Mutating a minibinder against the transcriptional regulator zrp

The target is the HTH-type (helix-turn-helix) transcriptional regulator zrp. Its binding site combines a helix bearing charged and hydrophobic side chains with a neighbouring beta strand.

Target sequence: MLDQRDRKILDLLQRNAGMPVAEVAEQVALSPSACSRRIQRLEEAAYIRGRIAVLDRERIGVPTTVFALIKTAHHSDDWIETFRKSISDIGEIVEAHRLTGSYDYILKVVLPRVEHYDVVYRRLVKRIELFDVSAFISMEVLKSGEALPVDYAR

Starting binder, 72 residues: GGFRIKYEPHSYLIGFFEVGDWVVKVYETDRDKDLLLYIIVNPRGEPVFMKVMPRSNPRAREIMRRAVEALQ

Here is the predicted structure of the unmutated complex.
Amino acid sequence: MLDQRDRKILDLLQRNAGMPVAEVAEQVALSPSACSRRIQRLEEAAYIRGRIAVLDRERIGVPTTVFALIKTAHHSDDWIETFRKSISDIGEIVEAHRLTGSYDYILKVVLPRVEHYDVVYRRLVKRIELFDVSAFISMEVLKSGEALPVDYAR
Amino acid sequence: GGFRIKYEPHSYLIGFFEVGDWVVKVYETDRDKDLLLYIIVNPRGEPVFMKVMPRSNPRAREIMRRAVEALQ
């Protein structure tokens, strides 16, 4: 069961995982040892799954984002397994979701420029057949970055 | 072993057609599957939409025209 101090710890760490424990403790009104124990319990309970560096897309050379919507007639377990493997082998594909509704999948693809989409598409279809793929270029990022709302955590 | 960057050839521009002030560029992308890449370019010269379809698709121009209309 989480209390409000636990929720605040989660919020601080998801925004800055490198924040020193003493600073976290100060902001949640705990001793450093008590705060450290709470952080350990949150990690052991998998509320905190890991710590990662967030990279700047422009400085890393992939400023272009494309969302590919896929509609397919193939829904067999064999097709889906091959699709998963193809996706996992392509680093430019940074998210993939199976959808309800008129499209079956959405891919988030990061690229150095829009024309590189061709290279990614060719790699994706080497092992699987895709029938209808529409790719939309992200013209402007309106929100990203993506602290989760912690108030629902129990 | 070691890390190697494998450059795969990009598609070649093989044609284009206009939809009002918009341009649909057509590229040959996968010769083995006879696929074409269509890129919609808006009147400011910005690529905004891409779609891959078989060369044999008789509705490709209509599909792209409708895609341009939906983007307006």

Nothing here is measured: all structures and outcomes are computed predictions. Each trial mutates the parent sequence, meaning the best binder so far.

1. Q: Does the binder fare better or worse with V to G at position 48?
A: Worse; predicted binding drops. Binder V48, on strand 5, forms a backbone hydrogen bond with target I137 and rests against target M139. The variant has no reliable bound model. Glycine removes the side chain and probably loosens the strand pairing, so valine stays.

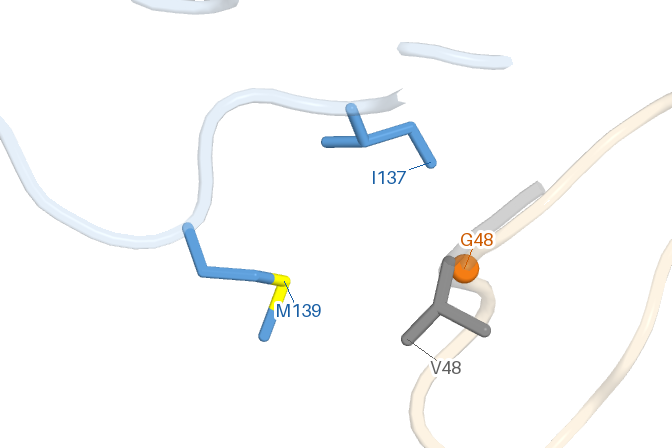
V to G at position 48 beside target I137 and M139, with the old side chain gray, the new residue orange and target residues blue. Dashes in these pictures mark polar contacts in a single prediction; some don't hold up in repeat predictions, and the text doesn't count them.

2. Q: What is the expected effect of D to E at position 30 with F to D at position 49?
A: They are expected to diminish binding. Binder D30 only grazes target R122 and V125, whereas binder F49 lies across target S134, A135 and F136. The variant cannot be placed with confidence. Trading the ring for a charge is the likelier cause, though the mutations are not separated. Neither is kept.

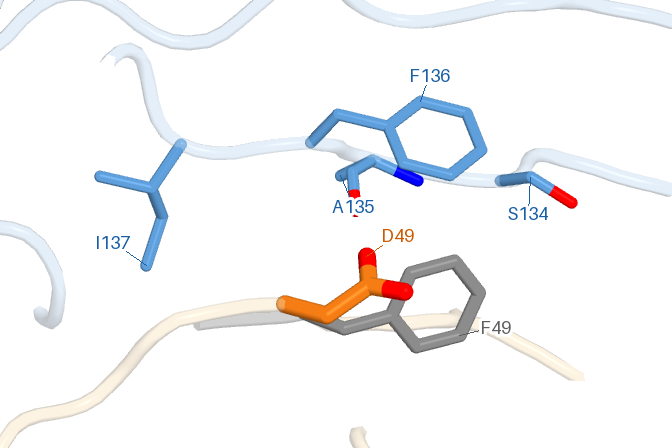
F to D at position 49, with target S134, A135, F136 and I137.

3. Q: Which binds more tightly, the parent sequence or the variant with V to W at position 52?
A: The parent sequence, by prediction. Binder V52 sits against target Y121. Tryptophan yields no dependable complex, perhaps because it is too bulky for that spot.

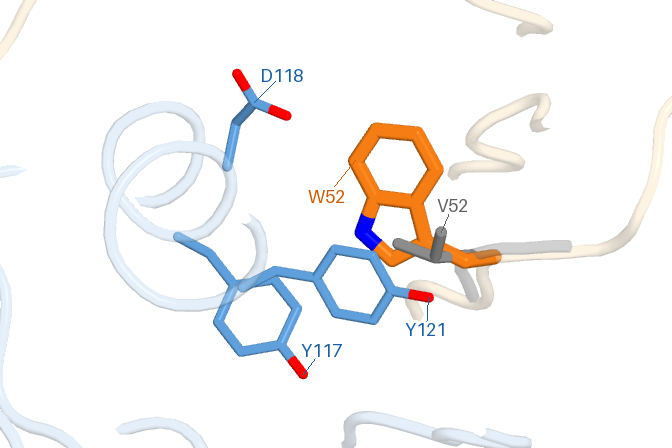
V to W at position 52, with target Y117, D118 and Y121.

4. Q: Could F to T at position 49 cost the binder some grip?
A: Yes, the predicted grip loosens, and phenylalanine stays. The bound arrangement becomes uncertain. Threonine suits strands but is probably too small to cover target S134, A135 and F136 as the ring does.

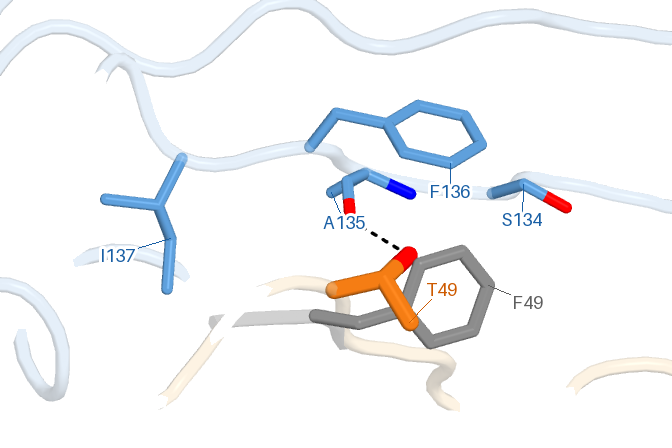
F to T at position 49, with target S134, A135, F136 and I137.

5. Q: Do Y to H at position 27 and T to N at position 29 weaken or strengthen the grip?
A: They strengthen it greatly in the prediction, and both enter the parent sequence. On strand 3, binder Y27 has no lasting contact, while H27 meets target E115. Binder T29 hydrogen bonds to target D118 and R122, while N29 leans on R122. Binder Y7, E8 and L35 gain contacts with target E115, R113 and R122 respectively, and binder S11 loses a hydrogen bond to target D118. The sheet seems to resettle against the target helix, but neither mutation can be credited alone.

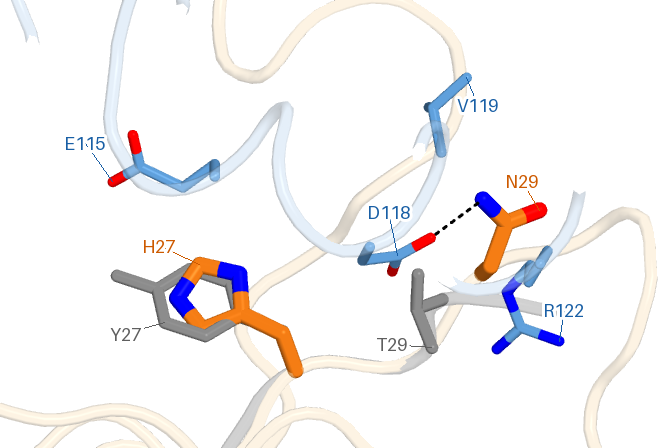
Y to H at position 27 and T to N at position 29, with the old binder laid onto the new pose near target E115, D118, V119 and R122.

6. Q: Which way does affinity move with Y to V at position 7?
A: Predicted affinity moves upward, and the mutation is kept. Like tyrosine, binder V7 on strand 1 touches target E115, and it adds a backbone hydrogen bond with target R113, although binder H27 loses contact with target E115. The smaller side chain may let this strand approach more closely.

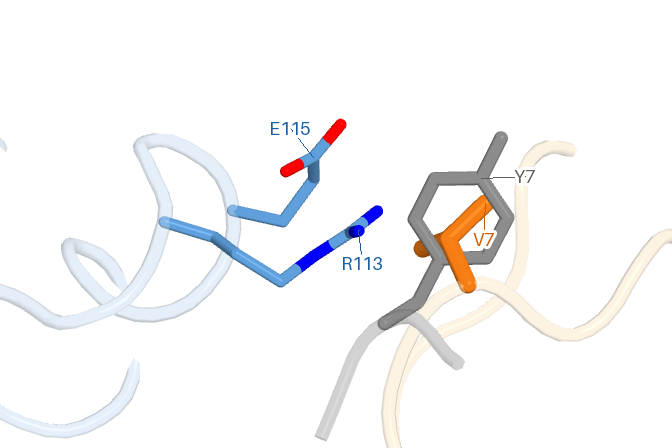
Y to V at position 7, with target R113 and E115.

7. Q: Is binding better or worse with M to W at position 50?
A: Far worse; predicted binding drops sharply, so methionine stays. Binder M50 nestles among target V66, V114, Y117, A135 and I137, and pairs its backbone with A135. Tryptophan gives no trustworthy pose, suggesting that this hydrophobic pocket suits a slim, flexible chain better than a rigid double ring.

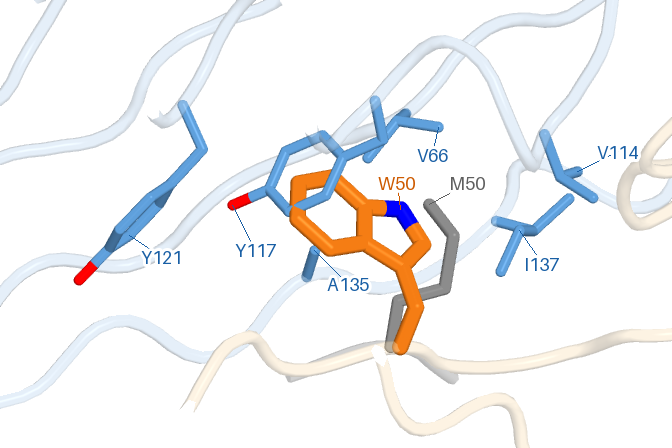
M to W at position 50, laid onto the earlier pose among target V66, V114, Y117, Y121, A135 and I137.

8. Q: What effect is expected from S to L at position 11 with M to L at position 53?
A: They are expected to enhance binding, and both are carried forward. Binder S11, on strand 2, only brushes target E115 and D118, while L11 settles against both. Binder position 53 makes no stable contact before or after. Binder E8 loses a close like-charge approach to target E115, and binder L37 loses contact with target E115 and D118. Fuller packing at position 11 is a plausible cause, but it is not tested alone.

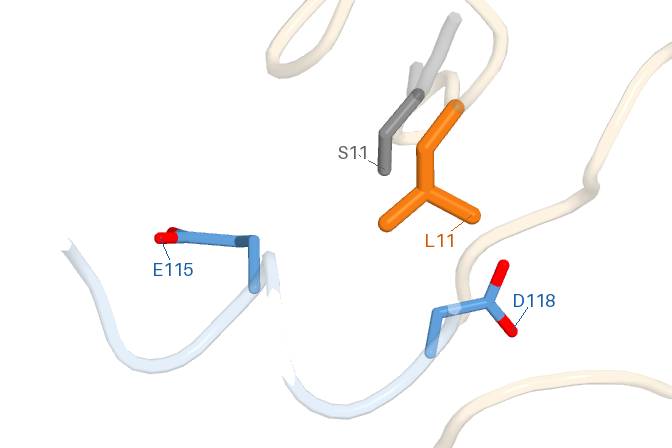
S to L at position 11, with target E115 and D118.

9. Q: Which holds the target more tightly, the variant with M to R at position 50 or the parent sequence?
A: The parent sequence, by a wide predicted margin. No convincing complex emerges with arginine. It is long and flexible like methionine, but burying its charge among target V66, V114 and I137 is probably costly.

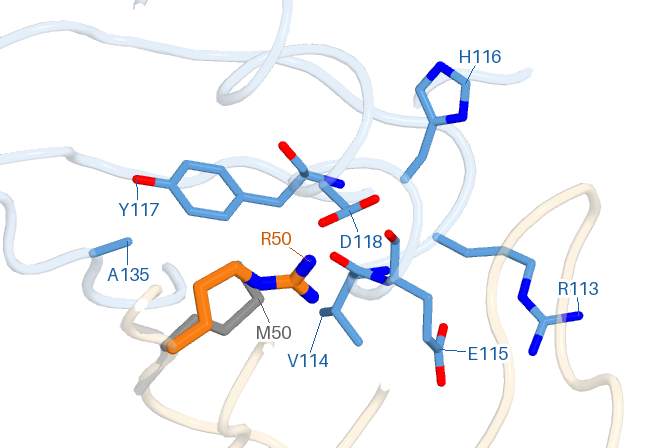
M to R at position 50, laid onto the earlier pose near target R113 to D118 and A135.

10. Q: Could F to Y at position 49 loosen the grip?
A: No, the predicted grip stays about as before, and the parent sequence is unchanged. Binder Y49 still covers target S134 and F136, giving up contact with A135 and gaining a hydrogen bond to S134. The shared aromatic ring seems to be what matters.

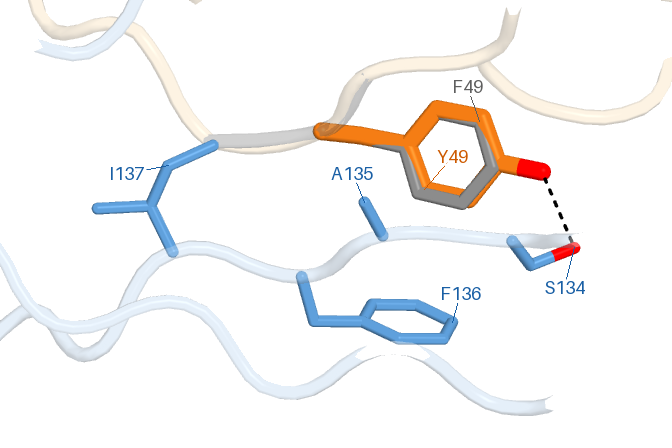
F to Y at position 49, with target S134, A135, F136 and I137.

11. Q: Do L to Y at position 35 and P to F at position 47 weaken or strengthen the grip?
A: They are predicted to weaken it, and both are dropped. Binder position 35 keeps its backbone hydrogen bond with target R122, and binder loop position 47 still touches target V114, which binder I39 now also reaches. These contacts do not explain the decline.

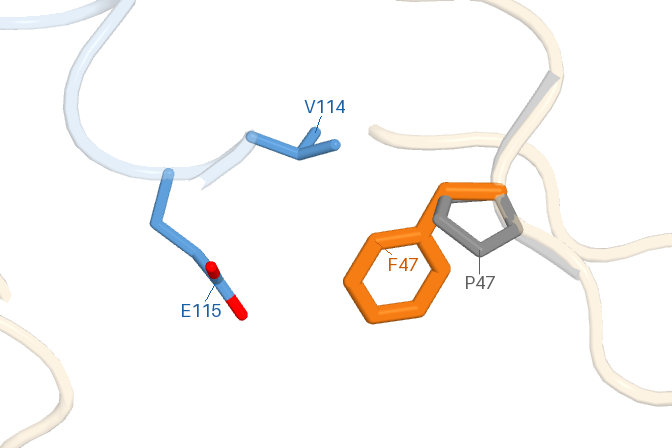
P to F at position 47, with target V114 and E115.

12. Q: Where does affinity go with M to L at position 50 and K to P at position 51?
A: Steeply downward, as computed, so neither is kept. Binder L50 retains the backbone pairing and most pocket contacts but misses target V114. Binder K51 forms a salt bridge with target D132 and hydrogen bonds to target S134 and the V133 backbone; proline loses all of these. It may also distort the strand, though either mutation could contribute.

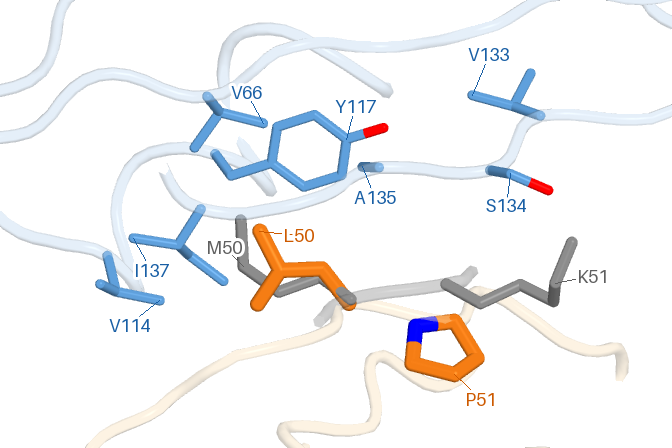
M to L at position 50 and K to P at position 51, with target V66, V114, Y117, V133, S134, A135 and I137.

13. Q: Is binding better or worse with M to W at position 50 and K to N at position 51?
A: Far worse in the prediction, and the parent sequence stands. The binder finds no reliable placement. Tryptophan alone does comparable harm in trial 7, so the effect of asparagine, which cannot form a salt bridge with target D132, remains unclear.

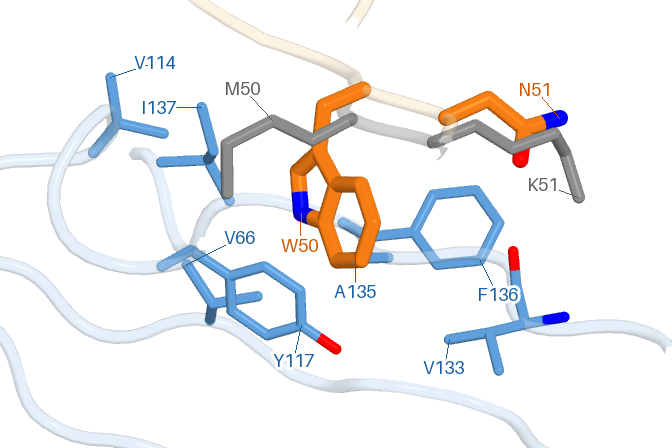
M to W at position 50 and K to N at position 51, with target V66, V114, Y117, V133, A135, F136 and I137.

14. Q: What is the expected effect of I to P at position 39?
A: It is expected to diminish binding greatly and is discarded. Binder I39, on strand 4, touches target E115, and with proline the pose is unresolved. Lacking a backbone amide hydrogen, proline probably disrupts the binder's own sheet.

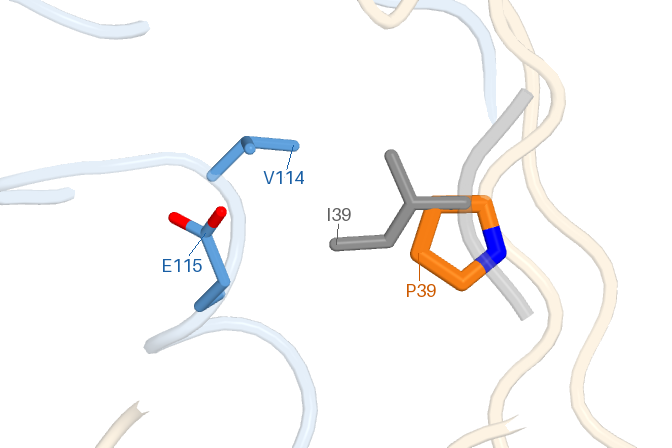
I to P at position 39, with target V114 and E115.

15. Q: Which binds more tightly, the parent sequence or the variant with L to V at position 11 and M to V at position 50?
A: The parent sequence is predicted to. Binder V11 keeps target D118 but loses E115. Binder V50 keeps target Y117 and A135 but loses V66, V114 and I137. Binder E8 also leaves target E115, while binder L35 and L37 gain contacts on the target helix. Both valines seem too short, though their shares of the loss are unknown.

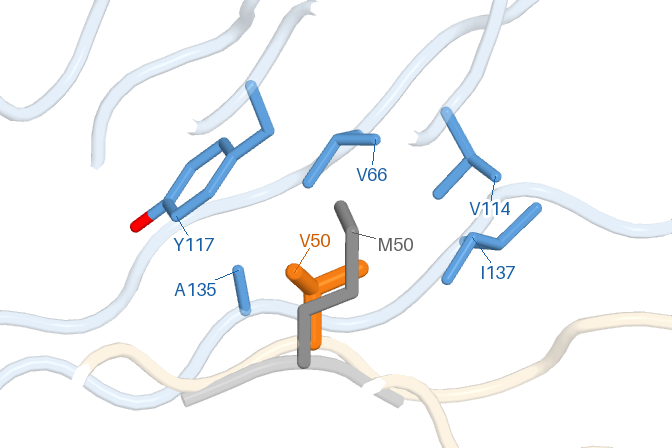
M to V at position 50, with target V66, V114, Y117, A135 and I137.

16. Q: Which way does affinity move with I to R at position 39?
A: Downward in the prediction, so isoleucine stays. Binder R39 keeps the contact with target E115, adds a salt bridge to it and reaches target V114. However, binder E8 now sits close to the like charge of target E115. That repulsion, or the cost of confining arginine, may outweigh the gains.

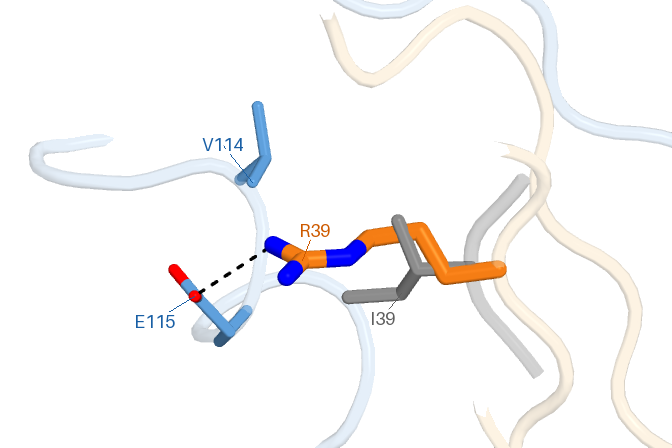
I to R at position 39, with target V114 and E115.

The best design comes from trial 8, includes the mutations of trials 5 and 6, and is predicted to bind far better than the start.

Final binder: GGFRIKVEPHLYLIGFFEVGDWVVKVHENDRDKDLLLYIIVNPRGEPVFMKVLPRSNPRAREIMRRAVEALQ

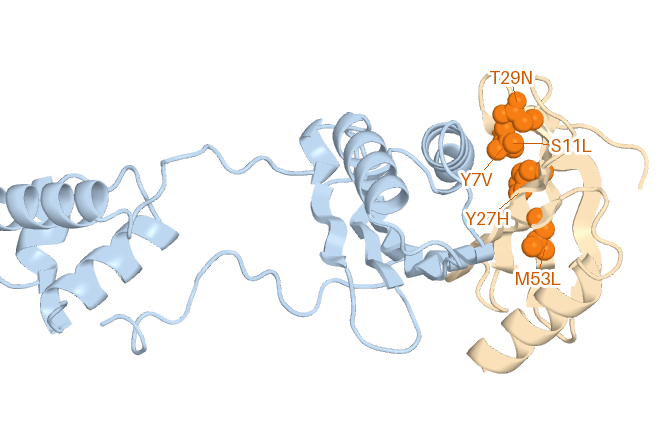
The final complex, with the target pale blue, the binder pale orange and side chains that differ from the start as orange spheres.

The predictions favor a binder whose strand 5 pairs with the target backbone at A135 and I137. Along that binder strand they favor valine at 48 and 52, an aromatic ring at 49 and methionine in the pocket at 50. Lysine at 51, facing target D132, probably helps too, though it is never changed alone.

Facing the target helix, they favor compact V7 and hydrophobic I39 on the binder, along with H27 and N29 as a pair and L11, introduced together with L53. They disfavor bulk or charge at 50, tryptophan at 52, glycine at 48 and proline in the contacting strands. As arginine at 39 shows, an added salt bridge need not improve predicted binding.